A tryptophan sits in a loop of the KOW domain-containing protein from Muribaculaceae, amid arginines, lysines and a short run of hydrophobic and acidic residues. This surface is the target for a 75-residue minibinder. All structures and outcomes here come from model predictions, and none from experiment.

Target sequence: MESTVQSLQWYAFRMSVRTPHEAQAIARREGFETYYALRKQLKDASYDTPTDEAFQDKPLLPSVIFVKCTEAFALKMQDSKKMWPYRMPGEKSLCPITQRDIDVFRTAVESGCRNLEVIDENLAMGDKVRVLDGIFKDQEGYIVKIRGDKRFVISIPGVVAIATIYIPKHLLAPIP

Starting binder: MKKDDEKKKKLRKEVIEILYSFEKSGKKITNFMLDKLLDKYLLNKKIDSDEDVDYFIEELLEAKDGDIEEILKEL

At the start, the binder's second helix meets target Arg14, Tyr86 and the stretch from Val118 to Glu121, while its third helix lies against that tryptophan, Trp84. Every change is made in the binder, and each variant is built on the running best and compared with it.

What happens with p.Lys64Gln and p.Asp65Gln, both in the third helix?

Result: The pair is expected to help and becomes the running best. Binder Lys64 sat near the like charge of target Arg14, and Asp65 had no steady partner. Both glutamines only graze the target around Arg87, while binder Asn31 gains a hydrogen bond to the Arg87 backbone and loses one to Glu121. Relief of repulsion is plausible, but neither change is tested alone.

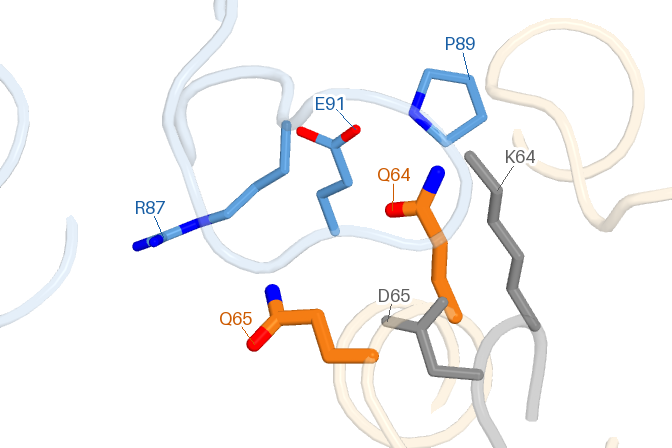
Changes p.Lys64Gln and p.Asp65Gln near target Arg87, Pro89 and Glu91, with old side chains gray, new ones orange and target residues blue. Here and below, any dashes link polar atoms that lie close in one sampled model; only those that persist from model to model count as bonds in the text.

How does p.Leu61Pro fare in the same helix?

Result: The calculation disfavors it. The leucine rested on target Trp84; proline makes no lasting contact, and binder Asp54 also leaves that ring. Proline lacks a backbone amide hydrogen and probably distorts the helix.

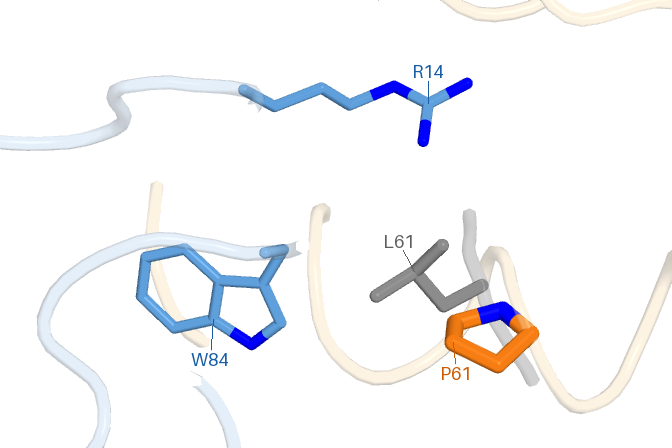
Change p.Leu61Pro with target Arg14 and Trp84.

What about p.Leu38Glu in the second helix?

Result: It is computed to be strongly unfavorable. The leucine only brushed target Ser63, yet with glutamate the binder has no reliable placement. So light a contact explains little; perhaps the leucine supports the binder's own fold.

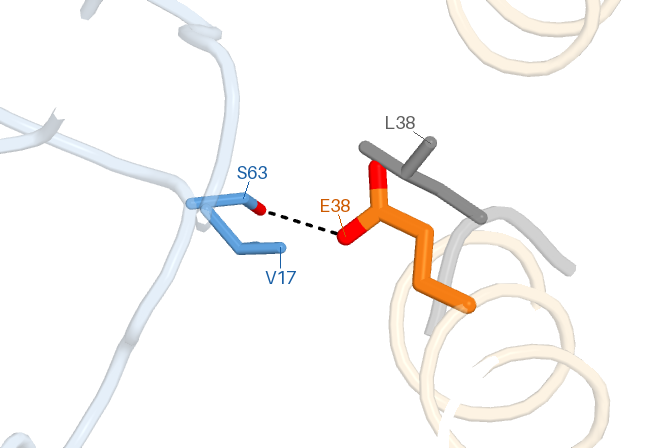
Change p.Leu38Glu with target Val17 and Ser63.

What does p.Asp50Glu do in the third helix?

Result: It is expected to enhance affinity and is carried forward. Neither acid holds a steady target contact here, although binder Leu38 now leans on target Arg14. The contacts at position 50 do not explain the gain.

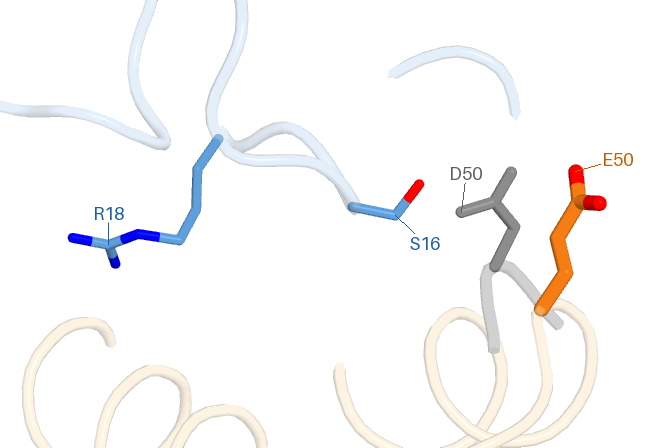
Change p.Asp50Glu with target Ser16 and Arg18.

How does the loop before the second helix take p.Lys27Thr?

Result: This change is expected to hurt. The long lysine lay against target Asn122, which the shorter threonine hardly reaches, suggesting that length matters. Binder Asp39 also loses a salt bridge with target Arg18.

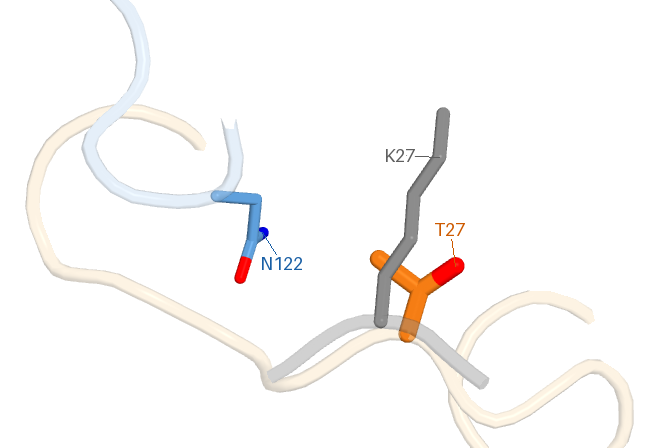
Change p.Lys27Thr with target Asn122.

And p.Thr30His in that loop?

Result: The calculation disfavors it heavily. Threonine lightly touched target Pro89 and Asp120 through Asn122, whereas the histidine variant cannot be placed with confidence. The ring may be too bulky for this spot.

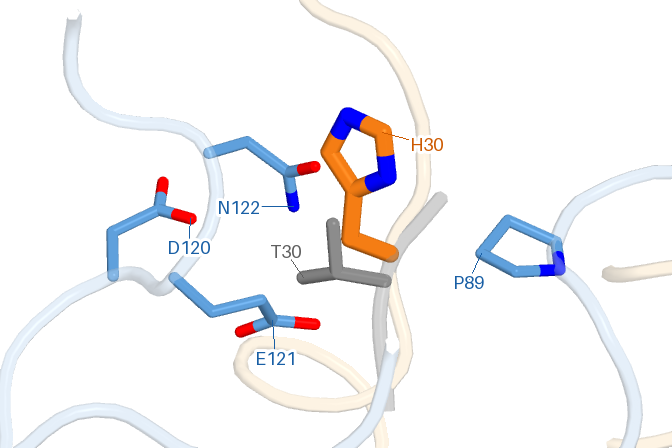
Change p.Thr30His with target Pro89, Asp120, Glu121 and Asn122.

What follows from p.Phe32Leu together with p.Gln65Lys?

Result: The pair is expected to reduce affinity. Binder Phe32 covered target Val118, Ile119 and Asp120, while leucine meets Val160 instead. Binder Gln65 lay against target Arg87, where lysine brings a like charge. Salt bridges to target Arg18 and Lys81 also disappear. Either change could be responsible.

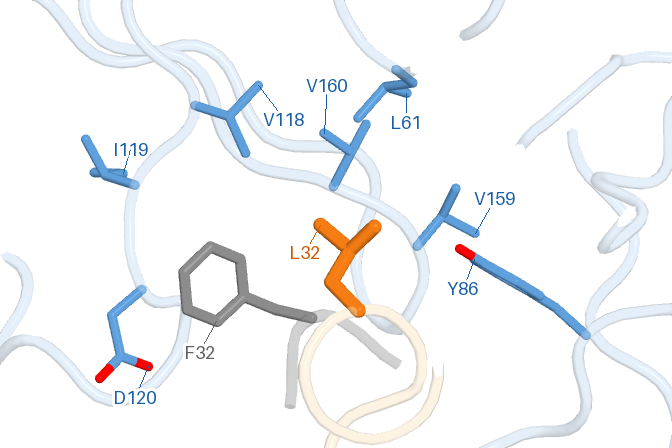
Change p.Phe32Leu with target Val118, Ile119, Asp120 and Val160.

How does the third helix respond to p.Glu58Leu?

Result: The change is computed to be unfavorable. Glutamate paired with target Lys81 and lay along Trp84. Leucine cannot form that salt bridge and scarcely meets the ring, so the position seems to suit a long acid.

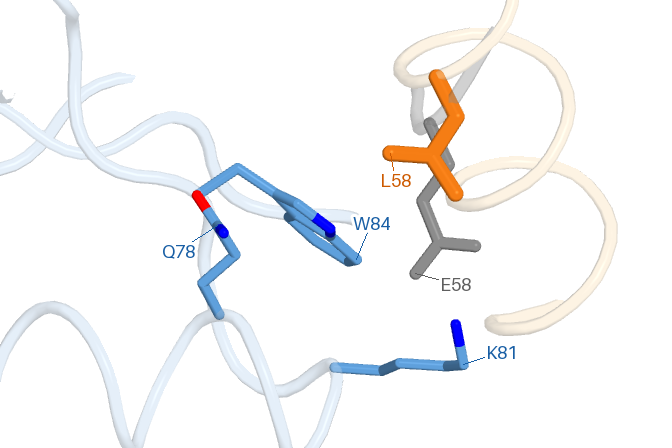
Change p.Glu58Leu with target Gln78, Lys81 and Trp84.

What about its neighbor, with p.Ile57Lys?

Result: It is expected to hurt badly. Isoleucine nestled against target Ser16 and Trp84. Lysine keeps the ring contact and hydrogen-bonds to the backbone of target Met15, but binder Leu38 comes off Arg14. A positive charge in this snug spot near an arginine probably costs more than the new bond returns.

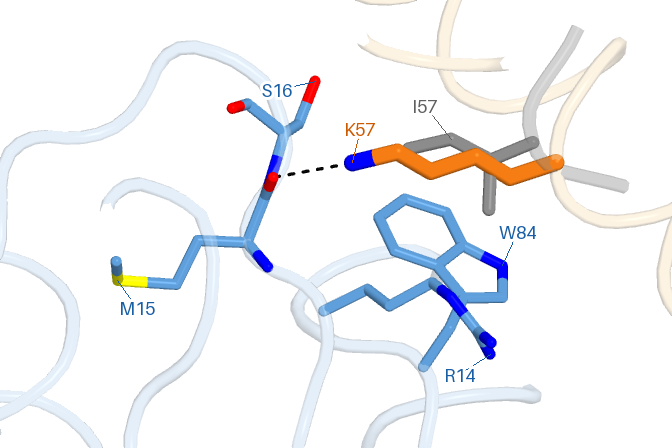
Change p.Ile57Lys with target Arg14, Met15, Ser16 and Trp84.

What comes of p.Asp54Ala, one turn earlier?

Result: The calculation favors it, and it joins the running best. Alanine sits on target Trp84 as aspartate did, presumably sparing the cost of pressing a charge against the ring. Binder Glu50 now reaches target Ser16, Val17 and Lys82, though binder Asp39 loses its salt bridge to Arg18.

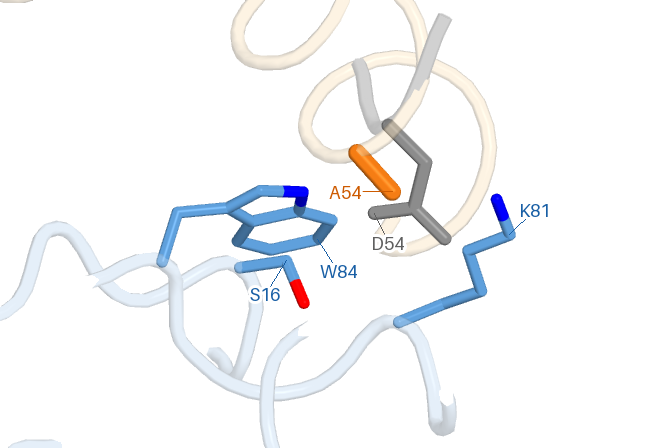
Change p.Asp54Ala with target Ser16, Lys81 and Trp84.

How do p.Asp35Glu and p.Glu58Trp fare together?

Result: They are expected to reduce affinity sharply. Binder Glu35 preserves the aspartate's salt bridge to target Arg14 and hydrogen bond to Tyr86. Binder Trp58 gives up the Lys81 salt bridge and only skims target Trp84. That loss echoes the leucine variant, though the longer acid at 35 may contribute.

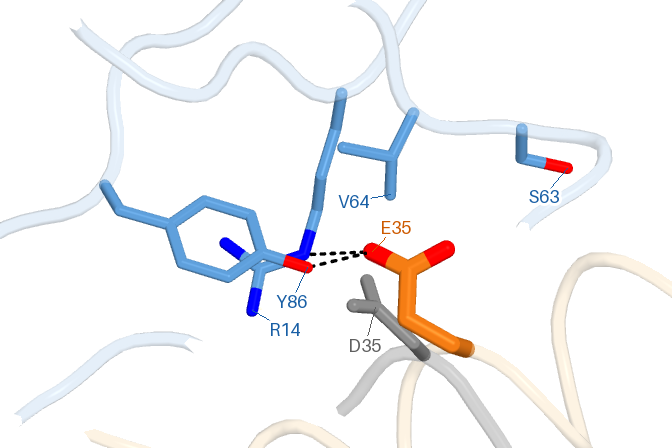
Change p.Asp35Glu with target Arg14, Ser63, Val64 and Tyr86.

What is the effect of p.Leu42Tyr with p.Ala54Ser?

Result: The computed outcome is about level, and the running best stands. Tyrosine lies against target Arg18, where leucine only grazed Ser63, and serine stays on Trp84. Binder Asp39 regains Arg18 while Glu50 loses target Ser16 and Lys82, so gains and losses may cancel.

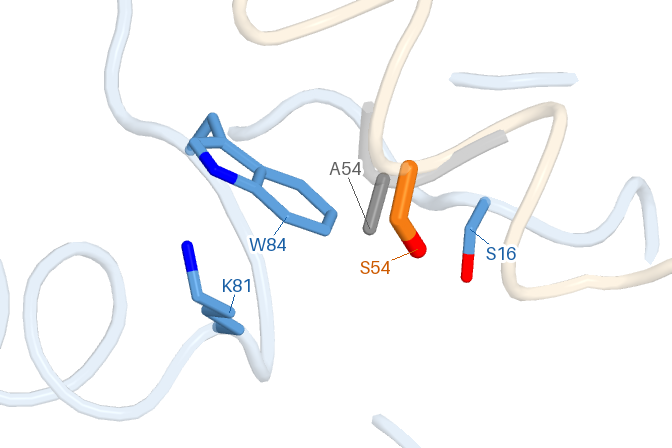
Change p.Ala54Ser with target Ser16, Lys81 and Trp84.

What happens with p.Asn31Asp and p.Glu50Arg?

Result: The pair is strongly disfavored by the calculation, and no trustworthy complex emerges. Binder Asn31 hydrogen-bonded to target Arg14 and the backbones of Arg87 and Gly158; aspartate lacks its side-chain hydrogen donor. Arginine at 50 reverses a charge that paired with target Lys82. Either could account for the loss.

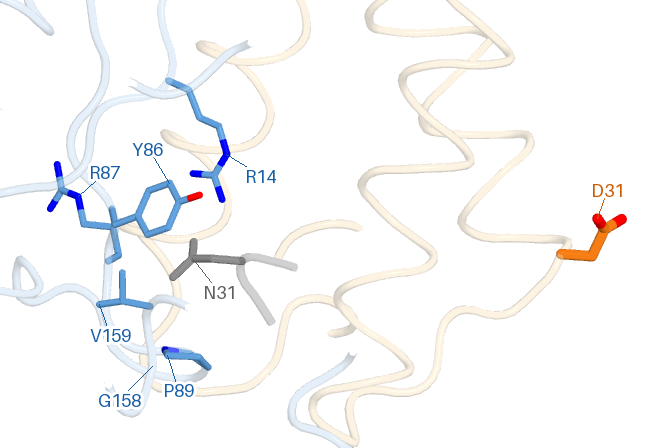
Change p.Asn31Asp, laid onto the earlier design's pose, with target Arg14, Tyr86, Arg87 and Gly158.

What about p.Phe32Arg and p.Leu34Glu in the second helix?

Result: Together they are computed to be highly unfavorable, leaving the binder's position uncertain. Phenylalanine lay across target Val118 to Asp120, and leucine against Arg14. Charges at both sites probably disrupt nonpolar packing, but their shares cannot be separated.

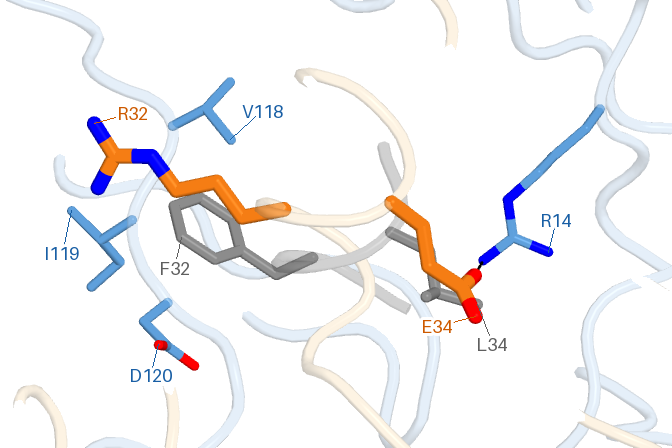
Changes p.Phe32Arg and p.Leu34Glu with target Arg14, Val118, Ile119 and Asp120.

What does p.Glu50Asp do in the present background?

Result: Restoring aspartate is expected to hurt. Glutamate lay against target Ser16 and Val17 and paired with Lys82; aspartate makes only glancing contact and no salt bridge. Both comparisons at this position favor glutamate, here probably for its reach.

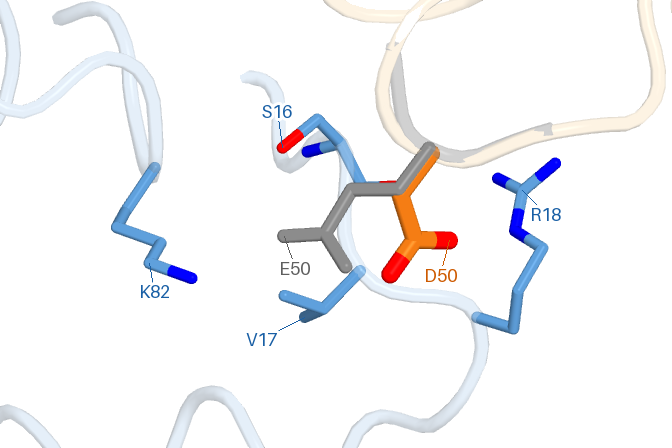
Change p.Glu50Asp with target Ser16, Val17, Arg18 and Lys82.

How does p.Asp39Asn combine with p.Ala54Ser?

Result: The prediction is essentially unchanged, so neither is kept. Asparagine maintains the aspartate's hydrogen bond to target Ser63. Serine remains on Trp84 and adds a hydrogen bond to target Ser16. Both serine variants suggest that position 54 tolerates a small, uncharged polar group.

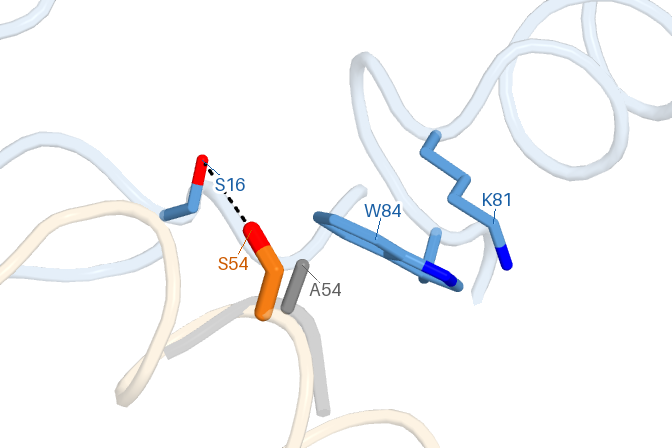
Change p.Ala54Ser with target Ser16, Lys81 and Trp84.

What do p.Met33Ile and p.Leu43Glu do in the second helix?

Result: They are expected to enhance affinity and are carried forward. Isoleucine, like methionine, only grazes target Asp120 and Asn122. Glutamate comes just within reach of target Arg18, where leucine had no steady contact. Elsewhere, binder Thr30 and Glu58 gain hydrogen bonds to target Asp120 and Trp84, and binder Leu42 settles against Arg18. The benefit may be indirect and cannot be assigned to one change.

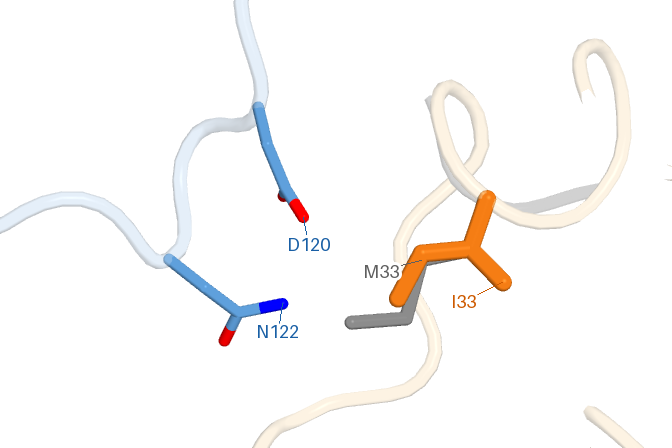
Change p.Met33Ile with target Asp120 and Asn122.

What follows from p.Asp39Glu with p.Leu61Asn?

Result: The pair is computed to be roughly neutral and is not adopted. Binder Asp39 had a salt bridge to target Arg18, which glutamate barely reaches. Position 61 trades packing on target Arg87 for a hydrogen bond to Arg14, perhaps offsetting that loss. The tolerance of asparagine fits the idea that proline's trouble lay in the backbone.

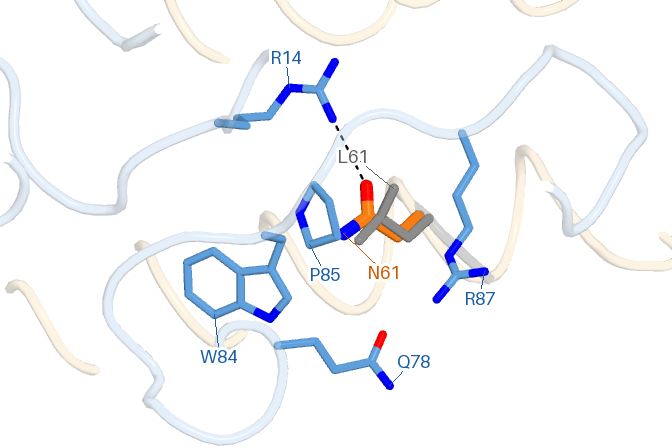
Change p.Leu61Asn with target Arg14, Trp84 and Arg87.

The best design overall carries p.Met33Ile, p.Leu43Glu, p.Asp50Glu, p.Asp54Ala, p.Lys64Gln and p.Asp65Gln. The calculation favors it by a wide margin over the start and is confident of its interface.

Final binder: MKKDDEKKKKLRKEVIEILYSFEKSGKKITNFILDKLLDKYLENKKIDSEEDVAYFIEELLEAQQGDIEEILKEL

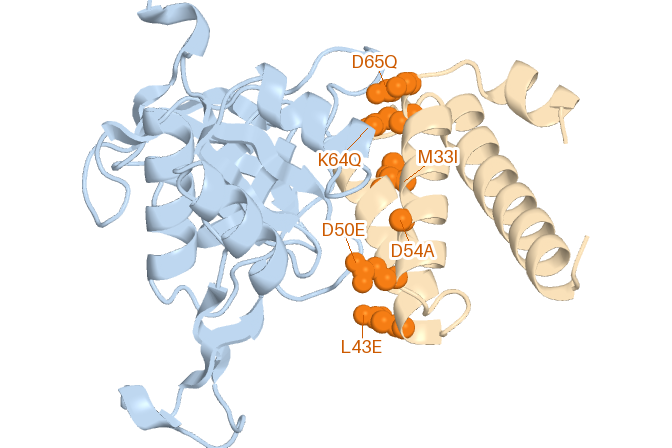
The whole final complex, with the target pale blue, the binder pale orange and side chains that differ from the start as orange spheres.

The predictions favor a binder that surrounds target Arg14 and Trp84. At Arg14, binder Asn31 and Asp35 supply hydrogen bonding and a salt bridge, both also meeting Tyr86, while Leu34 and Leu38 pack against the arginine. Trp84 is best served by a small uncharged residue at 54, hydrophobic Ile57, and Glu58, which also pairs with target Lys81. Binder Phe32 covers target Val118 to Asp120, with compact Thr30 and long Lys27 alongside at Asp120 and Asn122.

Toward the edges, the predictions favor glutamate over aspartate at 50, beside target Ser16 and Val17, although it ends up near the like charge of target Glu22. The neutral glutamines at 64 and 65 are favored as a pair, with Gln65 meeting target Arg87. Positions 39, 42 and 61 appear more forgiving. The calculations argue against charges at the hydrophobic positions 38 and 57 or at 32 and 34 together, added positive charge near the target's basic residues, bulk at 30, loss of the acid at 58, and proline at 61.